# Edits to a minibinder against adipolin

The target is the C1q domain of adipolin from Xenopus tropicalis.

Target sequence: YRRVDEGFHCRLKGQVIVDKKTLVELQNFQMPTAKGSFLRGSGLNLATGRFTASVPGIYQFSAHVHIDHSEIKSKAQLRPRDNVRVLICIESMCHRYTSLEVIAGLESNSKIFTVHVQGLLQLQVGQYTSIFVDNSAGAPITVQNGSDFMGILMGL

Starting binder sequence: SLVESAFIVFQVLYRGIDDKELKKEIREAVEKDPEALKKVLKKLAKKMEKDEDYEKNAKKLKKLLSKFSEKEWEKFFKAVREYVKEEEED

The two are predicted to dock like this:
């Protein structure tokens, strides 16, 4: 009997610019050589940043997304309800029932901060998850390198 | 893929719609057929292209949709219908 455990911890390779009013899927991850990172199973595609479930079940996902919004320099570019959403979405469907979501406000001129998204998603075989960053502000933001994506199969 | 790229852009445009009648038209089109959706999405792209915040995304959607095969339209229609229905559950 052969069964491959499903789990991974990978890091974003380089920066990703998220233009104003844009939803971007984070791609191009890497396995750093540090001991804390790992890849078990075949579900994670580093180039696409997508984890595909080969086993149906409940998975735990986590991400630390480091955001630099220092390019937002005026209140005209930032309305009071503007924010950054970081999501882990099933099949690119970024709804509250098919995603894990964290909302961060943008209320200062120069900020670097981290959004931590963590939760559980039920996946069927062949479904995939990936990280999205949704910038509702009027100027670009930058996702910093070293942001990470983690997942593990919790149970069937 | 071409469908996934178009669907990502659609999600941005759909959330940016401030015209309730247009949003209603989209909801009705996904309950009809892919041809109805195609018509209303052309209308959406044309309208959003005039909004400086969405001009790039509207142009991108138009370009991507113009490259769709019949199978790609069917896949895209199913994705949009599912998305629009989930958005309305509230």
């Amino acid at each position: 009997y052969r069964r491959v455990d499903e789990g991974f911890h990978c890091r974003l390779k380089g920066q990703v610019i998220v233009d104003k009013k844009t939803l971007v899927e984070l791609q191009n991850f890497q396995m750093p050589t540090a001991k804390g990172s790992f890849l078990r199973g075949s579900g994670l595609n580093l180039a696409t940043g997508r984890f595909t479930a080969s086993v149906p079940g409940i998975y735990q996902f986590s991400a630390h997304v480091h955001i630099d919004h220092s390019e937002i320099k005026s209140k005209a570019q930032l309305r009071p309800r503007d924010n950054v959403r970081v999501l882990i979405c099933i099949e690119s469907m970024c709804h509250r029932y098919t995603s894990l979501e964290v909302i961060a406000g943008l209320e200062s001129n120069s900020k670097i901060f981290t959004v931590h998204v963590q939760g559980l998603l039920q996946l069927q075989v062949g479904q995939y998850t990936s990280i999205f960053v949704d910038n509702s502000a009027g100027a670009p933001i930058t996702v910093q390198n070293g942001s990470d994506f983690m997942g593990i199969l919790m149970g069937l | 893929s071409l469908v996934e790229s178009a669907f990502i852009v659609f999600q941005v445009l759909y959330r940016g719609i401030d015209d309730k009648e247009l949003k209603k038209e989209i909801r009705e089109a996904v309950e009809k057929d892919p041809e109805a959706l195609k018509k209303v999405l052309k209308k959406l792209a044309k309208k959003m292209e005039k909004d400086e915040d969405y001009e790039k995304n509207a142009k991108k959607l138009k370009k991507l949709l113009s490259k769709f095969s019949e199978k790609e339209w069917e896949k895209f229609f199913k994705a949009v219908r599912e998305y629009v229905k989930e958005e309305e559950e509230d």

All structures and binding changes here are computed predictions, not laboratory measurements.

1. What does R15D/E82M do to the starting design? Predicted binding stays about the same, so the edits are dropped. Binder R15 forms a salt bridge with target D134 but lies near the positive target R85. D15 loses both the attraction and the repulsion, which may cancel out. In helix 5, binder M82 rests on target M93 as E82 does.

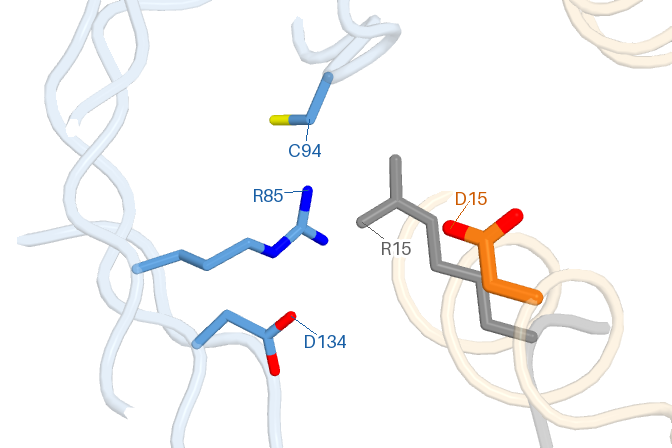
R15D near target R85 and D134, with the old side chain gray, the new one orange and target residues blue. Each close-up shows one of several predicted models, with close polar atoms joined by dashes; a bond that most other predictions lack is treated as absent in the text.

2. How does E4D/Q11Y fare? It is predicted to weaken binding and is discarded. In helix 1 of the starting binder, E4 pairs with target R50 and hydrogen-bonds to target Y128, while Q11 bonds to the target backbone at S92 and C94. The edited binder cannot be placed reliably, so its contacts offer no explanation.

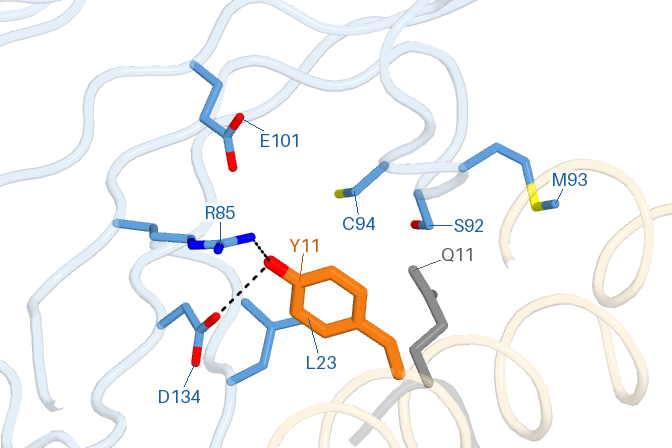
Q11Y with target L23, S92, M93 and C94.

3. What follows from I8A/E82F? Binding is predicted to weaken slightly, and the starting design stands. Binder I8 packs against target L23 and F132, whereas the small A8 only grazes L23, and binder Q11 loses its bonds to the target backbone. These losses may outweigh the contact that binder F82 adds with target H95.

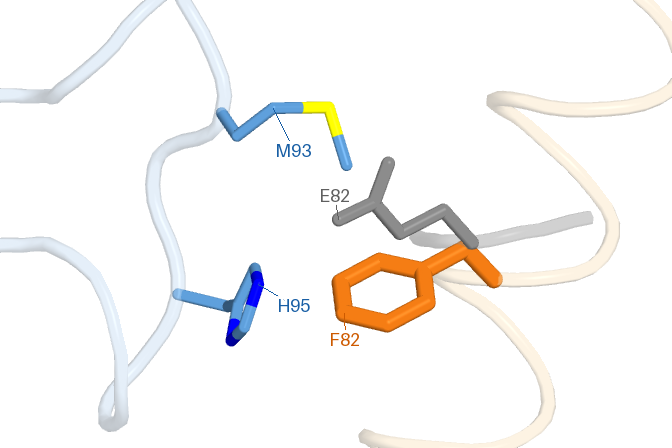
E82F beside target M93 and H95.

4. Does Y54W/E82D change binding? It is predicted to make little difference and is not kept. Either aromatic ring at binder loop position 54 lies against target K21. The shorter binder D82 hardly reaches target M93, suggesting that this contact contributes little.

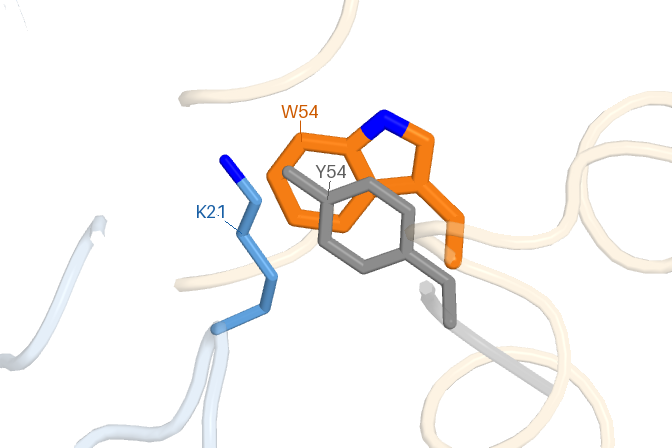
Y54W beside target K21.

5. What is the effect of F7L/Q11E/E86H? It probably weakens predicted binding and is set aside. Binder L7 still meets target M93, and binder H86 touches target H95 and Y97. Binder E11, however, loses the bonds to the target backbone at S92 and C94, perhaps because a charged glutamate side chain cannot donate hydrogen bonds as glutamine can.

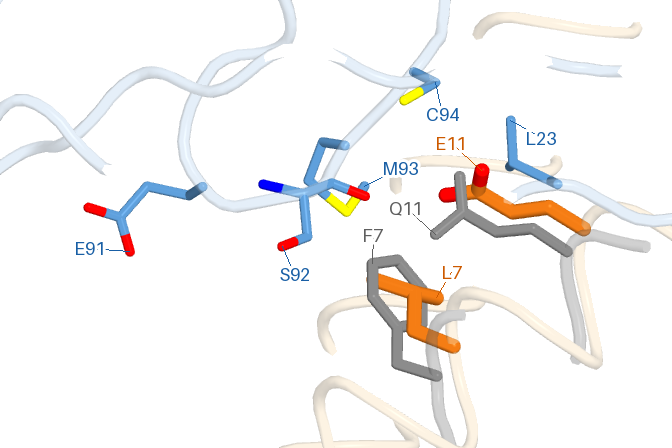
F7L/Q11E with target L23, S92, M93 and C94.

6. Where does Y83N/V84L leave the design? Predicted binding is essentially level, so the start remains the best design so far. Binder N83 trades packing on target M93 and H95 for a backbone hydrogen bond to H95, and binder position 84 has no lasting contact either way. Binder Q11 again loses its backbone partners, so that loss is not always costly.

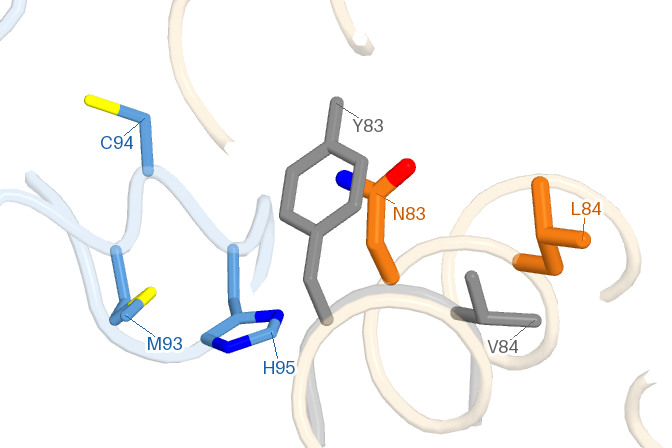
Y83N/V84L with target M93, C94 and H95.

7. What comes of E4V/R15D/E82N? Binding is predicted to hold about steady, and nothing carries forward. Binder V4 gives up the links to target R50 and Y128, and binder D15 sits near the similarly negative target D134. New contacts, including a salt bridge from binder D18 to target R79, may compensate.

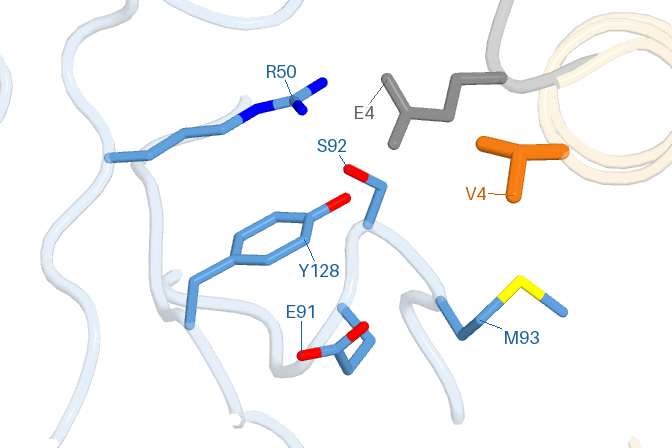
E4V with target R50, E91, S92, M93 and Y128.

8. How does Q11K/K75R/E82I compare with the best design so far? The two are predicted to bind about equally, so the edits are left behind. Binder K11 bonds to the target backbone at S92 and M93, suggesting that another hydrogen-bond donor can stand in for glutamine. Binder I82 meets target H95 instead of M93, while binder R75 makes no stable contact.

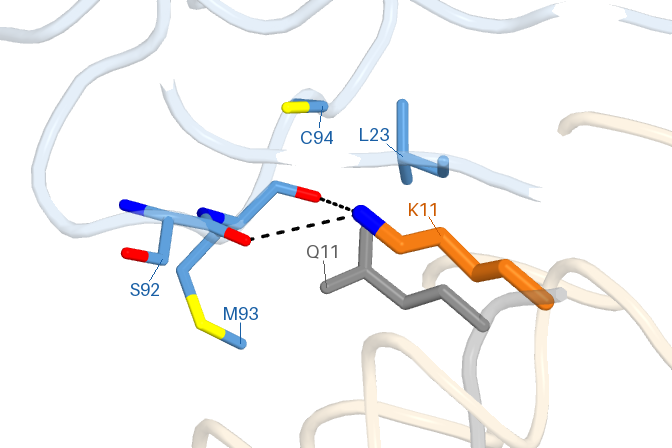
Q11K with target S92, M93 and C94.

9. What happens with A79L/D90N? The pair is predicted to strengthen binding and gives the new best design so far. Binder position 79 only brushes target M93 before and after. At the binder's tail, N90 loses the packing and salt bridge with target R96 and just grazes target Y97. These contacts do not explain the gain.

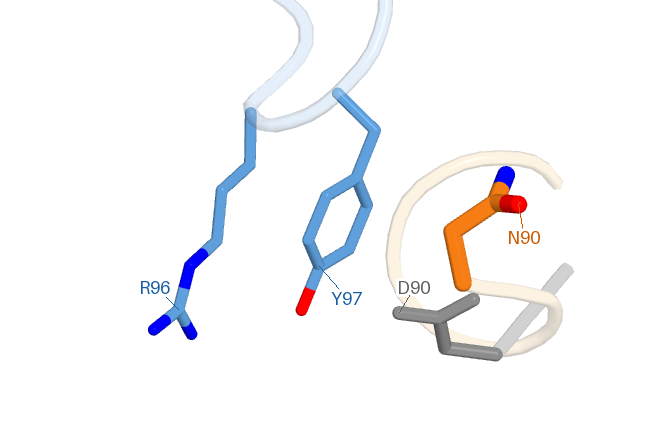
D90N beside target R96 and Y97.

10. What does adding F7Y/Q11Y do? Binding is predicted to weaken, and neither edit stays. Binder Y7 keeps target M93 and gains a hydrogen bond to target H95. Binder Y11 lies against target L23 and C94 without glutamine's backbone bonds, and binder E4 and V12 lose target R50 and L23, respectively. The added bulk may shift helix 1.

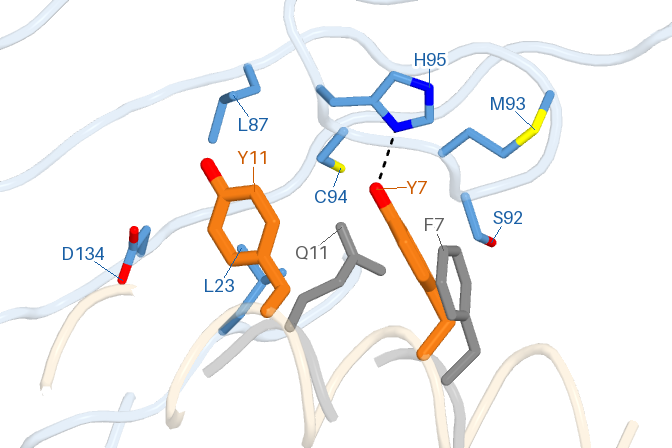
F7Y/Q11Y with target L23, M93, C94 and H95.

11. How does the design respond to Q11F/E52Q/N57Y? The edits are predicted to weaken binding greatly and are dropped. Beforehand, binder Q11 bonds to the target backbone at S92 and C94, binder N57 does so at K21, and binder E52 skims target K20. Aromatic rings may disrupt those bonds, but no dependable model of the new complex emerges to show it.

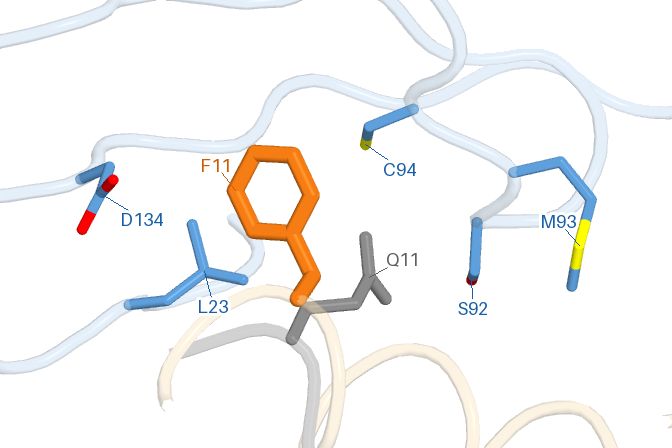
Q11F with target L23, S92 and C94.

12. What about E4W/D53W? Predicted binding is far weaker, leaving the best design so far unchanged. Binder E4 and D53 form salt bridges with target R50 and K20, respectively, which bulky, uncharged tryptophans cannot make. The new binding arrangement is uncertain, and neither edit can be blamed alone.

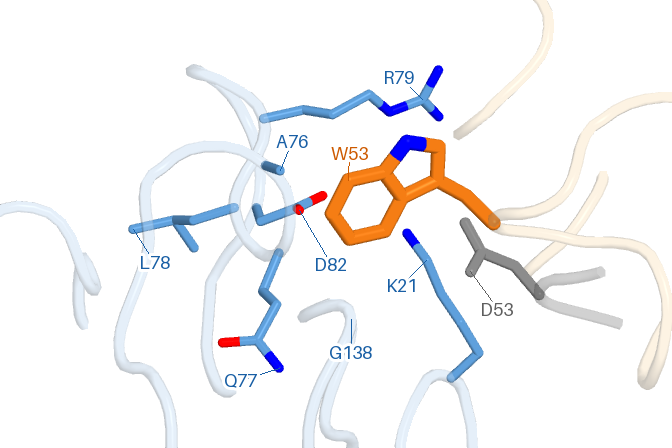
D53W with target K21 and R79.

13. What results from P34V/K75R/E86L? It is predicted to strengthen binding greatly, and all three edits carry forward. Binder E86 packs only against target H95, whereas L86 nestles among target M93, H95, Y97 and T98. Binder E87 also gains a hydrogen bond to target H95. Binder positions 34 and 75 make no persistent target contact, so leucine's nonpolar packing is the likeliest cause, although it is not tested alone.

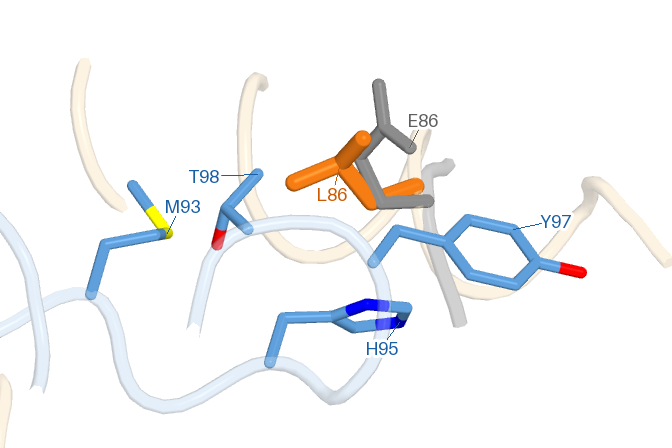
E86L with target M93, H95, Y97 and T98.

14. Does I8M/R15L/N90Y alter binding? Little change is predicted, and the edits are not adopted. Binder M8 adds target V24 to its contacts with L23 and F132, and binder Y90 spreads over target H95, R96 and Y97. Binder L15 loses the salt bridge with target D134 but also the like-charge pairing with target R85. The broader packing brings no evident net benefit.

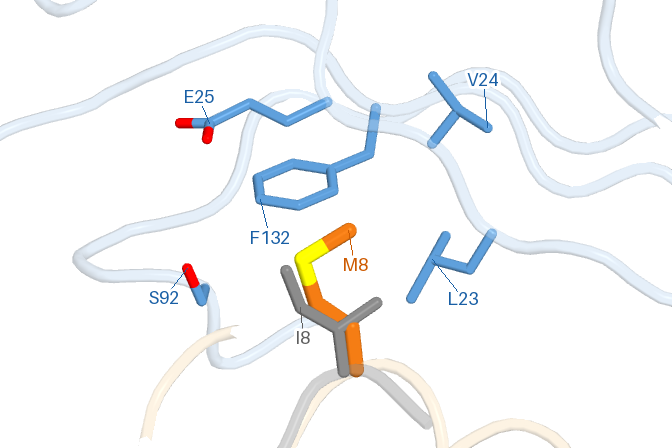
I8M with target L23, V24 and F132.

15. How does L79A/N90D fare? It is predicted to strengthen binding slightly and becomes the best design so far. Binder A79 still scarcely meets target M93, while binder D90 regains the salt bridge with target R96 and packs along target residues 95 to 97. This reverses round 9, suggesting that the value of these edits depends on their surroundings, perhaps on binder L86.

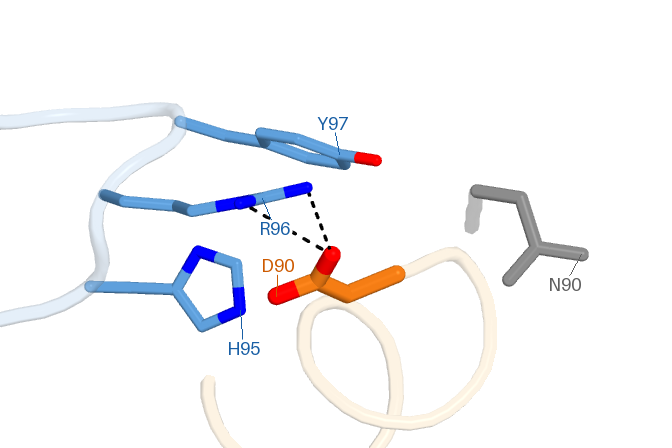
N90D with target H95, R96 and Y97.

16. What is the effect of E21K/E82F/L86E? Binding is predicted to weaken sharply, so the edits are discarded. Binder K21 has no regular target partner, and binder F82 keeps the contact with target M93. Binder E86 holds target H95 but loses M93, Y97 and T98, and binder E87 loses its hydrogen bond. This mirrors round 13 and again points to leucine, without isolating it.

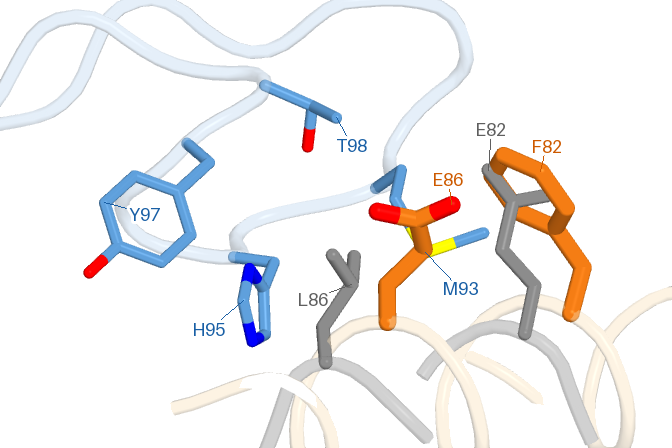
E82F/L86E with target M93, H95, Y97 and T98.

The best design overall comes from round 15. It differs from the start by P34V/K75R/E86L and is predicted to bind far more strongly, with a confidently modelled interface.

Final binder sequence: SLVESAFIVFQVLYRGIDDKELKKEIREAVEKDVEALKKVLKKLAKKMEKDEDYEKNAKKLKKLLSKFSEKEWERFFKAVREYVKLEEED

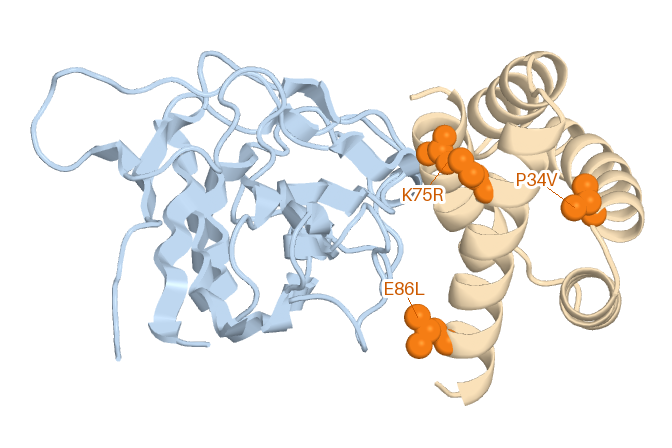
The final complex, with the target pale blue, the binder pale orange and the P34V/K75R/E86L side chains as orange spheres.

The predictions favor a binder whose helix 5 covers the target loop from M93 to T98. The strongest sign is for nonpolar leucine over glutamate at binder position 86. Beside it, an acidic residue at position 90 can pair with target R96, while position 82 accepts varied side chains. In helix 1, the favored design has nonpolar F7 against target M93 and I8 against target L23 and F132, plus a hydrogen-bond donor at position 11, where lysine appears able to replace glutamine. Binder D53, Y54, K56 and N57 supply charge pairs, packing and a hydrogen bond around target D19, K21 and R79.

The predictions argue against aromatic residues and probably glutamate at binder position 11, against tryptophans at positions 4 and 53 together, and mildly against alanine at position 8. Because every round combines edits, each preference at a single position remains an inference.